Mutating a minibinder against a putative oxidoreductase

The starting design is a 63-residue minibinder that lays two helices and their connecting loop against a putative oxidoreductase from Enterobacteriaceae. All structures and binding outcomes here are computed predictions, and none comes from an experiment.

Target sequence: MPYVESLPALASTCDAIFVHSSTATHYEVVSELLNAGVHVCVDKPLAENLRDAERLVALAARKNLTLMVGFNRRFAPLYRDLKAQLGAGRFCPYG

Starting binder: SSKEEELNMLKFLRLIIRILKKHRVKISRGLYERVREMHGDLAKINPEVAKALREFEEVFKNQ

Predicted starting complex, target first:
Amino acid sequence: MPYVESLPALASTCDAIFVHSSTATHYEVVSELLNAGVHVCVDKPLAENLRDAERLVALAARKNLTLMVGFNRRFAPLYRDLKAQLGAGRFCPYG
Amino acid sequence: SSKEEELNMLKFLRLIIRILKKHRVKISRGLYERVREMHGDLAKINPEVAKALREFEEVFKNQ
């Protein structure tokens, strides 16, 4: 039976995490990842409300980390090929 | 929106550069050319994208 890596374990091994979980989880997941020093790409919307979204944007800026909201489908083939060439632990999915 | 897409293009390019620099990982010329092609038209009208592409070229040349 495959095991899903915990957020702390994933954060410690990956440079950037692409968050595909439900919107309700975004604030908790994204804030934890940014606090762990990891770049984040997250599906729209960034959070359930404006105040939480603003807090995440401010956190990313303070940490000097990338927070990308919305992953354009046209990036997908390039992302896949980058992931293959860069190796394990560079770009990781969550959710 | 086209503005949202332009911002994501810039952020993605900057992220690639940061990861390549951090790990000193080599990428193929083919992948390099695809990244440049994706951003080329935008770089003609967006100075931040143009700057990022120049940085990307330097990283590739020095790998």

On the binder's first helix, Phe12 rests against target Met68, Leu78 and Leu82, Leu15 against target Ala16, His39 and Phe91, and Ile16 against target Leu82. Polar contacts flank this hydrophobic stretch: binder Glu4, Glu5 and Lys22 form salt bridges with target Lys44, Arg74 and Asp15, respectively. The loop passes target Gln85 and Leu86, and the second helix follows the target's helical surface from Gln85 back to Phe75. Each round mutates the template, meaning the best design so far, and is compared with it.

Round 1. F12G+L20V+I27T weakens predicted binding. Glycine removes the ring that lay against target Met68, Leu78 and Leu82, and only grazes Met68 and Tyr79. Binder positions 20 and 27 have marginal contact before and after. Losing a buried ring and placing flexible glycine in a helix could both be costly, but the three mutations are not separated here. The starting design remains the template.

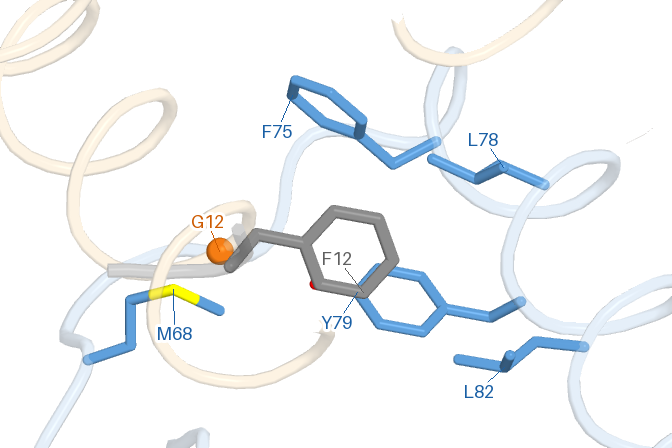
F12G near target Met68, Leu78 and Leu82, with the old side chain in gray, the new residue in orange and target residues in blue. The close-ups each come from a single predicted structure, whose polar contacts are dashed; the description keeps to bonds found in a majority of the models.

Round 2. R34I leaves the modelled interaction about the same and is not kept. On the second helix, binder Arg34 leans on target Leu78 and forms a salt bridge with Asp81. Isoleucine gives up the bridge and only brushes Leu78, while binder Phe12 gains contact with target Phe91. The charge pair appears dispensable, as surface salt bridges competing with water often are.

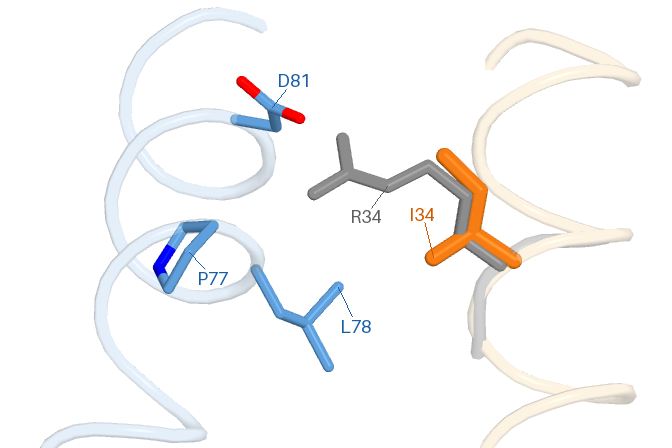
R34I beside target Pro77, Leu78 and Asp81.

Round 3. R18H performs on a par with the template in silico, and the template stays. Histidine preserves the first helix's contact with target His39 but drops arginine's hydrogen bond to the backbone of target Asn64. That bond seems to contribute little.

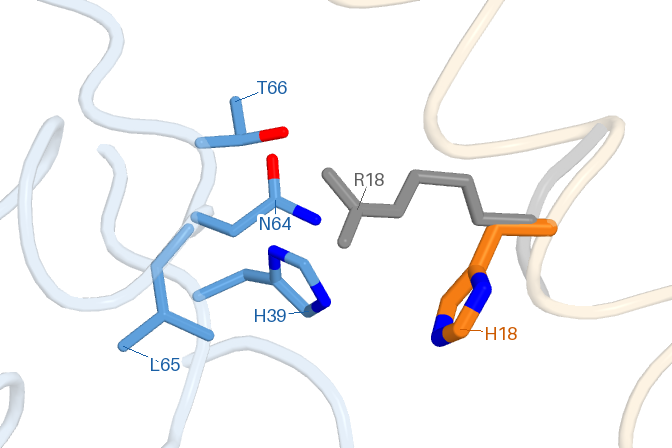
R18H with target His39, Asn64 and Thr66.

Round 4. With L15T, predicted binding is weaker, so leucine stays. The smaller, polar threonine still meets target His39 and adds a hydrogen bond to Thr66, but no longer reaches Ala16 or Phe91. Binder Phe12 and Ile19 also lose contact with target Met68 and Arg90, respectively. The added hydrogen bonding apparently cannot repay the lost hydrophobic packing.

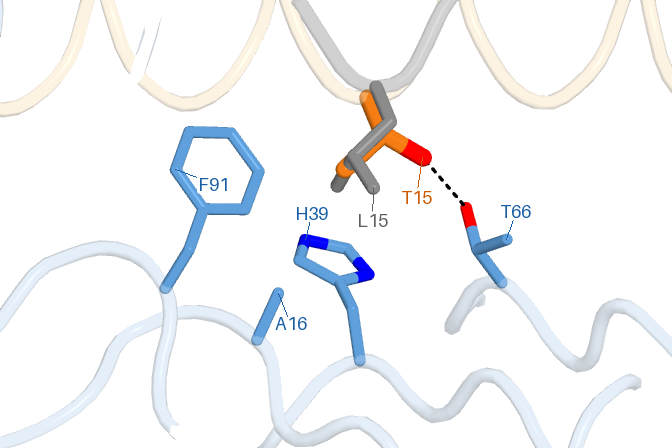
L15T among target Ala16, His39, Thr66 and Phe91.

Round 5. E5D+L15K+K22G underperforms by a wide margin in silico and is discarded. In the template, binder Glu5 and Lys22 pair with target Arg74 and Asp15, and binder Leu15 sits against target Ala16, His39 and Phe91. The variant cannot be placed reliably, so its contacts are unknown. Shortening one salt-bridge partner, removing another and putting a charge in a largely nonpolar site may all contribute.

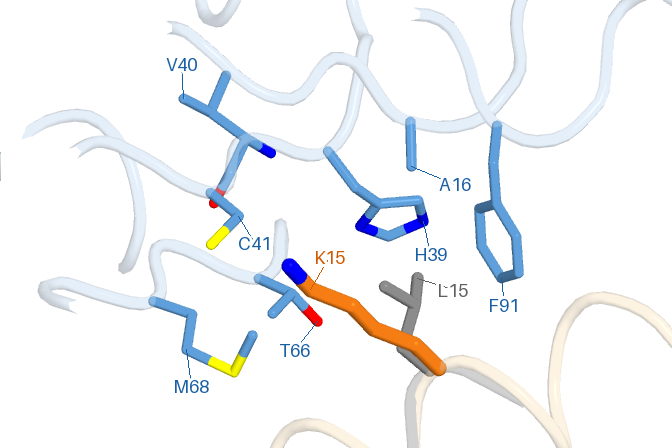
L15K, with the variant laid onto the earlier design's pose, near target Ala16, His39, Met68 and Phe91.

Round 6. K11V makes no appreciable difference to predicted binding and is not adopted. Valine keeps the contact with target Met68 but cannot make lysine's hydrogen bond to the backbone of target Leu67. This first-helix position evidently manages without that bond or the positive charge.

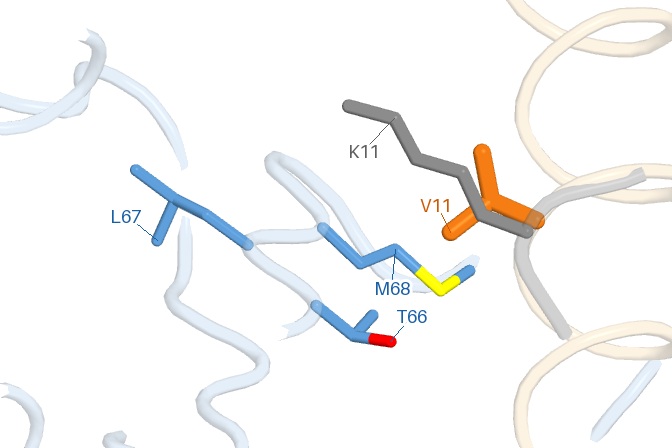
K11V alongside target Thr66, Leu67 and Met68.

Round 7. The modelled interaction gets much weaker with L15F, and the template is unchanged. Phenylalanine meets the same target residues as leucine: Ala16, His39 and Phe91. The losses appear nearby, where binder Phe12 comes away from target Met68 and Leu82, and binder Ile19 from target Arg90. The bulkier ring may prop the helix off the surface. Together with the threonine result, this suggests that the site selects for size and shape as well as hydrophobicity.

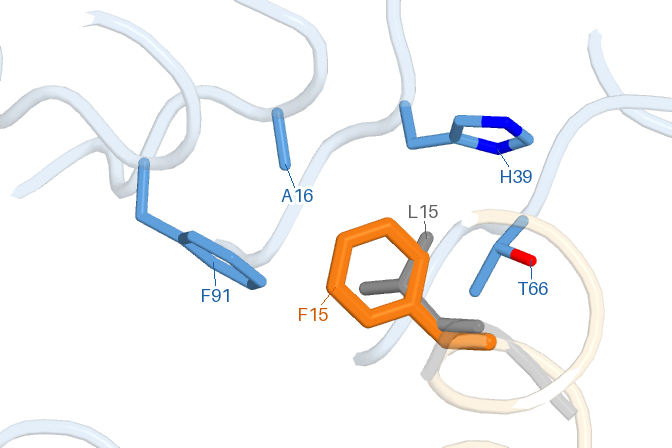
L15F among target Ala16, His39, Thr66 and Phe91.

Round 8. I16D makes predicted binding far weaker and is dropped. Binder Ile16 lies against target Leu82, whereas the variant has no dependable placement from which to read contacts. A likely explanation is the cost of stripping water from a carboxylate to set it against a hydrophobic surface.

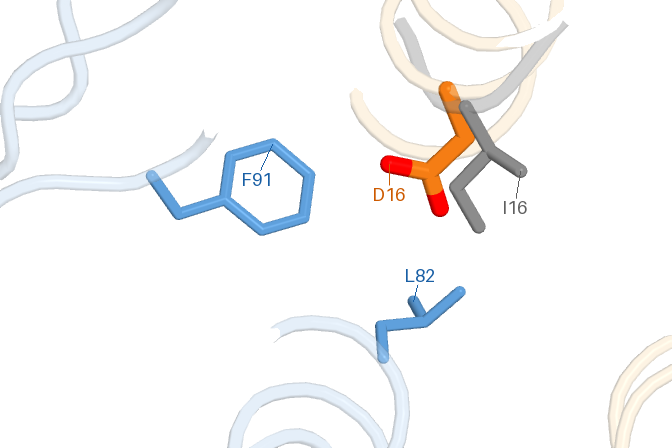
I16D, with the variant superimposed on the earlier design's pose, near target Leu82 and Phe91.

Round 9. M38F outperforms the template in silico and replaces it. On the second helix, phenylalanine keeps methionine's contacts with target Phe75 and Leu78 and extends to Arg74. Binder Phe12 also picks up target Phe91. A broad, rigid ring plausibly covers this patch better than a flexible chain, and aromatic faces are good partners for both phenylalanine and arginine.

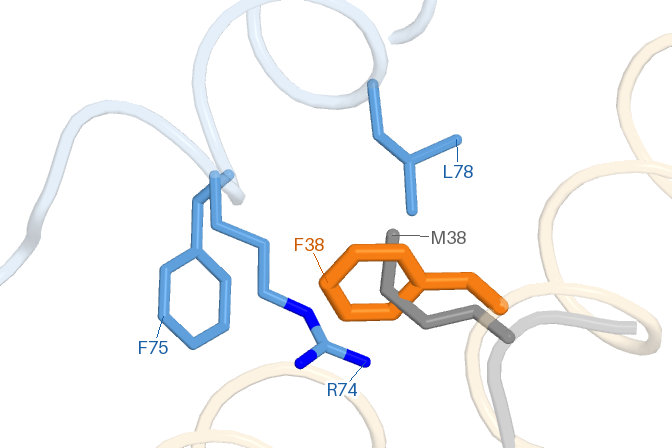
M38F beside target Arg74, Phe75 and Leu78.

Round 10. F12V weakens the modelled interaction and is not kept. In the current template, binder Phe12 is surrounded by target Met68, Phe71, Phe75, Leu78, Tyr79, Leu82 and Phe91. Valine reaches only Met68 and Phe75, and binder Leu15 also slips off target Ala16. This single mutation supports what round 1 could only suggest: the pocket seems to need a large side chain to fill it.

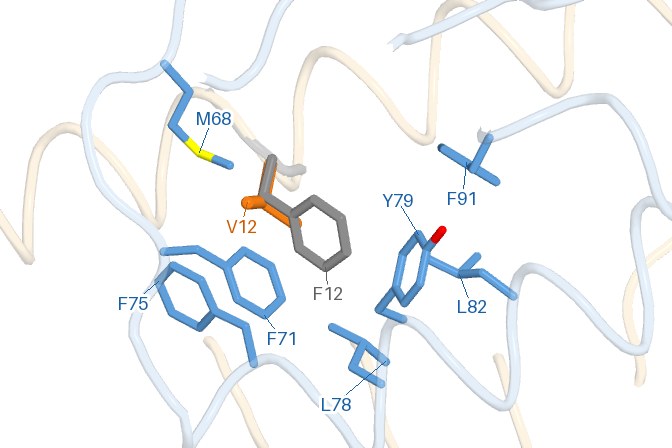
F12V amid target Met68, Phe71, Phe75, Leu78, Tyr79, Leu82 and Phe91.

Round 11. Predicted binding holds level with H23N+R34K+I45T, and none of them is carried forward. Like histidine, binder Asn23 hydrogen-bonds to target Asp15 and lies against Arg90, to which it adds a hydrogen bond. Binder Lys34 maintains the salt bridge with target Asp81, and position 45 makes no lasting contact in either form. The outcome fits a set of changes that largely conserves the interface chemistry.

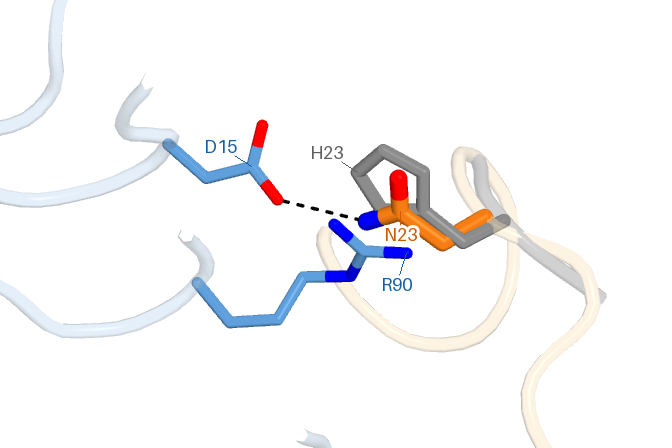
H23N with target Asp15 and Arg90.

Round 12. N8M+M9I+V25R underperforms in silico, so the template stands. Binder Met8 still touches target Met68 and Phe75 but cannot make asparagine's hydrogen bonds to the backbone of target Val69 and Gly70. Binder Ile9 retains the contact with target Phe75. In the loop, Arg25 trades valine's packing against target Leu86 for a hydrogen bond to its backbone, and brings a positive charge close to target Arg90. Lost hydrogen bonds and charge repulsion are both plausible causes, and this round cannot distinguish them.

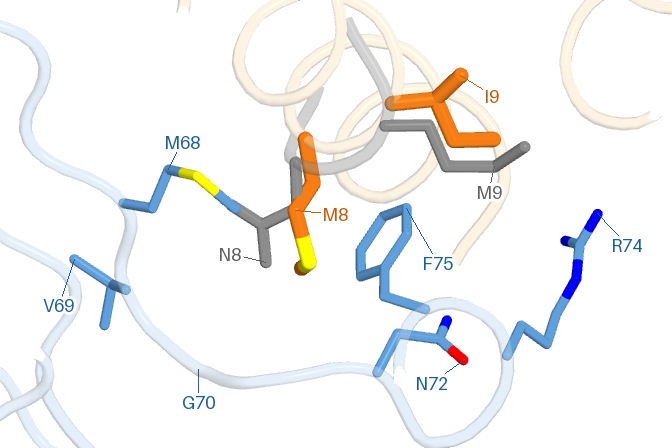
N8M and M9I near target Met68, Val69, Gly70 and Phe75.

Round 13. K11N leaves predicted binding essentially unchanged, and the template keeps its lysine. Asparagine loses the hydrogen bond to the backbone of target Leu67 and settles against Thr66 and Met68, while binder Arg18 gains a hydrogen bond to target Asn64. As with valine, a shorter, uncharged side chain is tolerated.

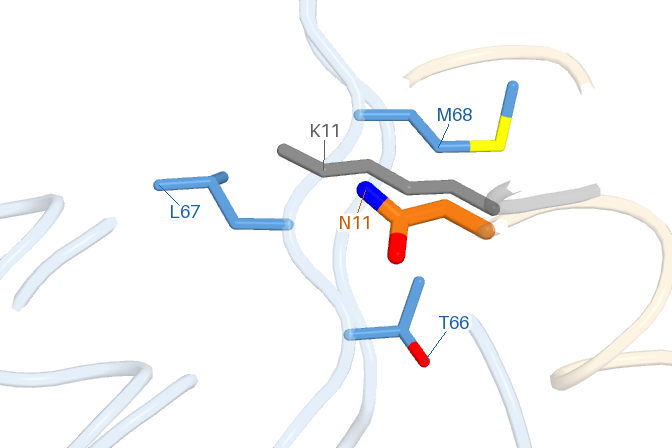
K11N alongside target Thr66, Leu67 and Met68.

Round 14. With V25I, predicted binding is stronger, and the mutation joins M38F in the template. The extra carbon lets this loop residue keep target Leu86 while also reaching Arg90, and binder His23 gains a hydrogen bond to that same arginine. Arginine's long aliphatic stem offers a surface for nonpolar packing, which may explain the gain.

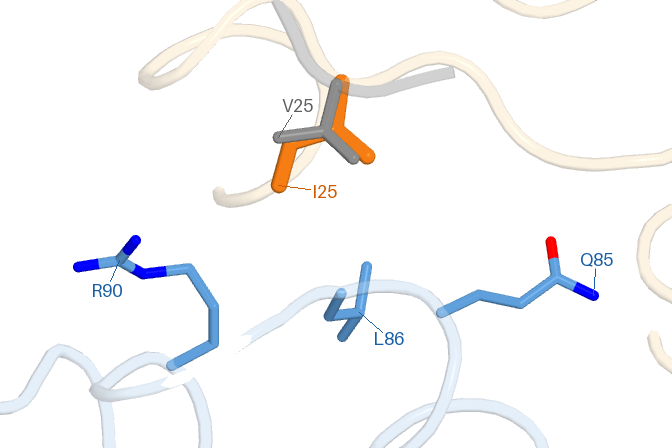
V25I beside target Gln85, Leu86 and Arg90.

Round 15. E37R roughly matches the template in silico and is set aside. Neither glutamate nor arginine makes persistent contact with the target from this second-helix position, which is probably why even a charge reversal has so little effect.

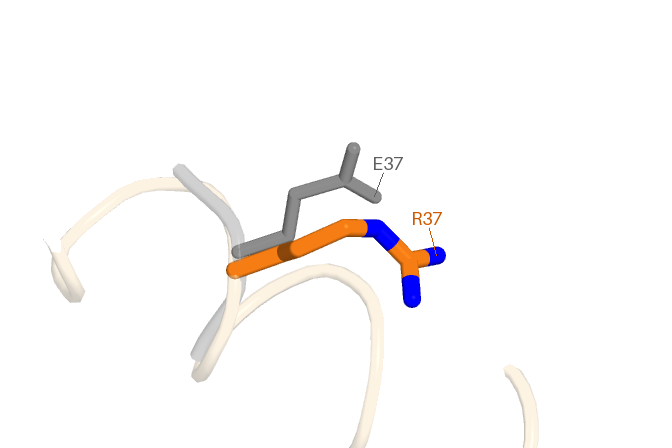
E37R, with no target residue close enough to be drawn.

Round 16. The modelled interaction gets weaker with L31R, so leucine is retained. Binder Leu31, on the second helix, nestles against target Asp81, Leu82 and Gln85. Arginine loses Leu82 and forms no salt bridge with Asp81 despite touching it. Binder Phe12 also loses target Phe71 and Phe75. Covering the hydrophobic surface appears to matter more here than offering a charge to the nearby acid.

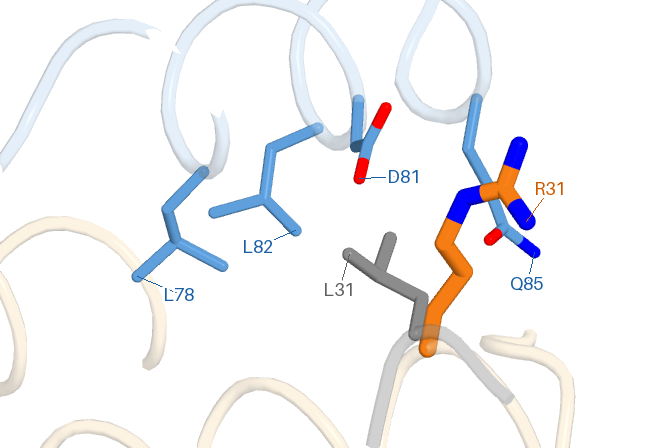
L31R with target Leu78, Asp81, Leu82 and Gln85.

Round 17. I25L gives about the same predicted binding, and isoleucine stays in the template. Both isomers contact target Leu86 and Arg90, suggesting that reach matters more than branching at this loop position.

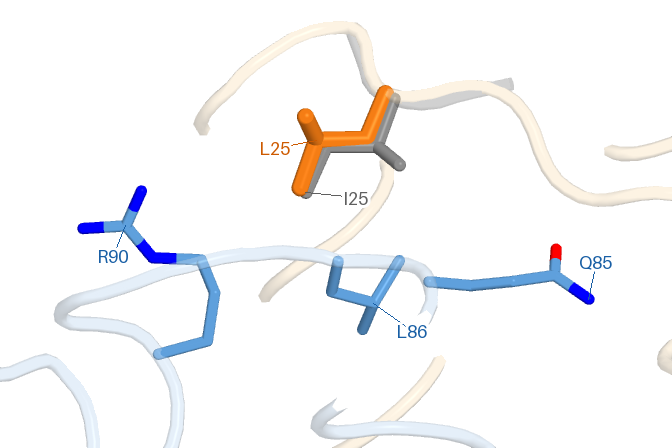
I25L beside target Gln85, Leu86 and Arg90.

Round 18. K11N+I25L+V35I outperforms in silico and becomes the template. Binder Asn11 again exchanges the bond to target Leu67 for contact with Thr66, and binder Leu25 keeps target Leu86 and Arg90. On the second helix, Ile35 spans target Leu78 and Leu82, where valine met only Leu78. Elsewhere, binder Arg18 gains hydrogen bonds to target Asn64 and Thr66 and binder Leu20 reaches target Leu86, while binder Asn8 and Phe12 lose target Met68 and Phe91, respectively. K11N and I25L each change little alone, which makes V35I a candidate explanation, but it is never tested singly and the gain may depend on the combination.

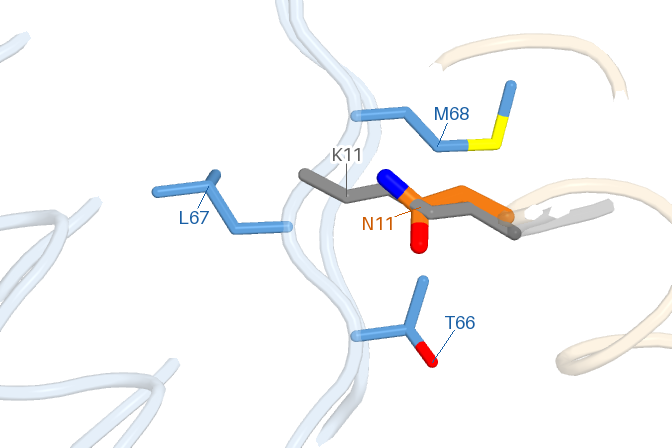
K11N near target Thr66, Leu67 and Met68.

The best design overall is that of round 18, which carries K11N+V25L+V35I+M38F relative to the start. Its predicted binding is much stronger than the starting design's, and its interface is modelled with confidence.

Final binder: SSKEEELNMLNFLRLIIRILKKHRLKISRGLYERIREFHGDLAKINPEVAKALREFEEVFKNQ

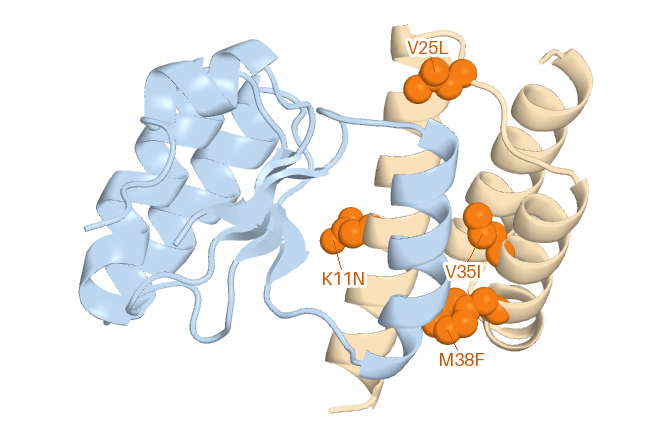
The whole final complex, with the target in pale blue, the binder in pale orange and the side chains that differ from the start as orange spheres.

Against this target, the predictions favor a closely fitted hydrophobic core on the binder's first helix. That means a large aromatic at position 12 for the pocket around target Met68, Leu78 and Leu82, leucine at 15 against target Ala16, His39 and Phe91, and a nonpolar residue at 16. Around this core they favor phenylalanine at 38 by target Arg74 and Phe75, leucine at 31, and isoleucine or leucine at 25 by target Leu86 and Arg90. Isoleucine at 35 is supported only in combination.

The best design also retains the polar contacts of binder Glu4, Glu5, Asn8, Lys22 and His23, although their individual worth is untested. Binder positions 11, 18, 34 and 37 tolerate the substitutions tried. The changes to avoid, as modelled, are shrinking position 12, making 15 either small and polar or bulky and aromatic, and introducing charge at hydrophobic contacts such as 16 and 31.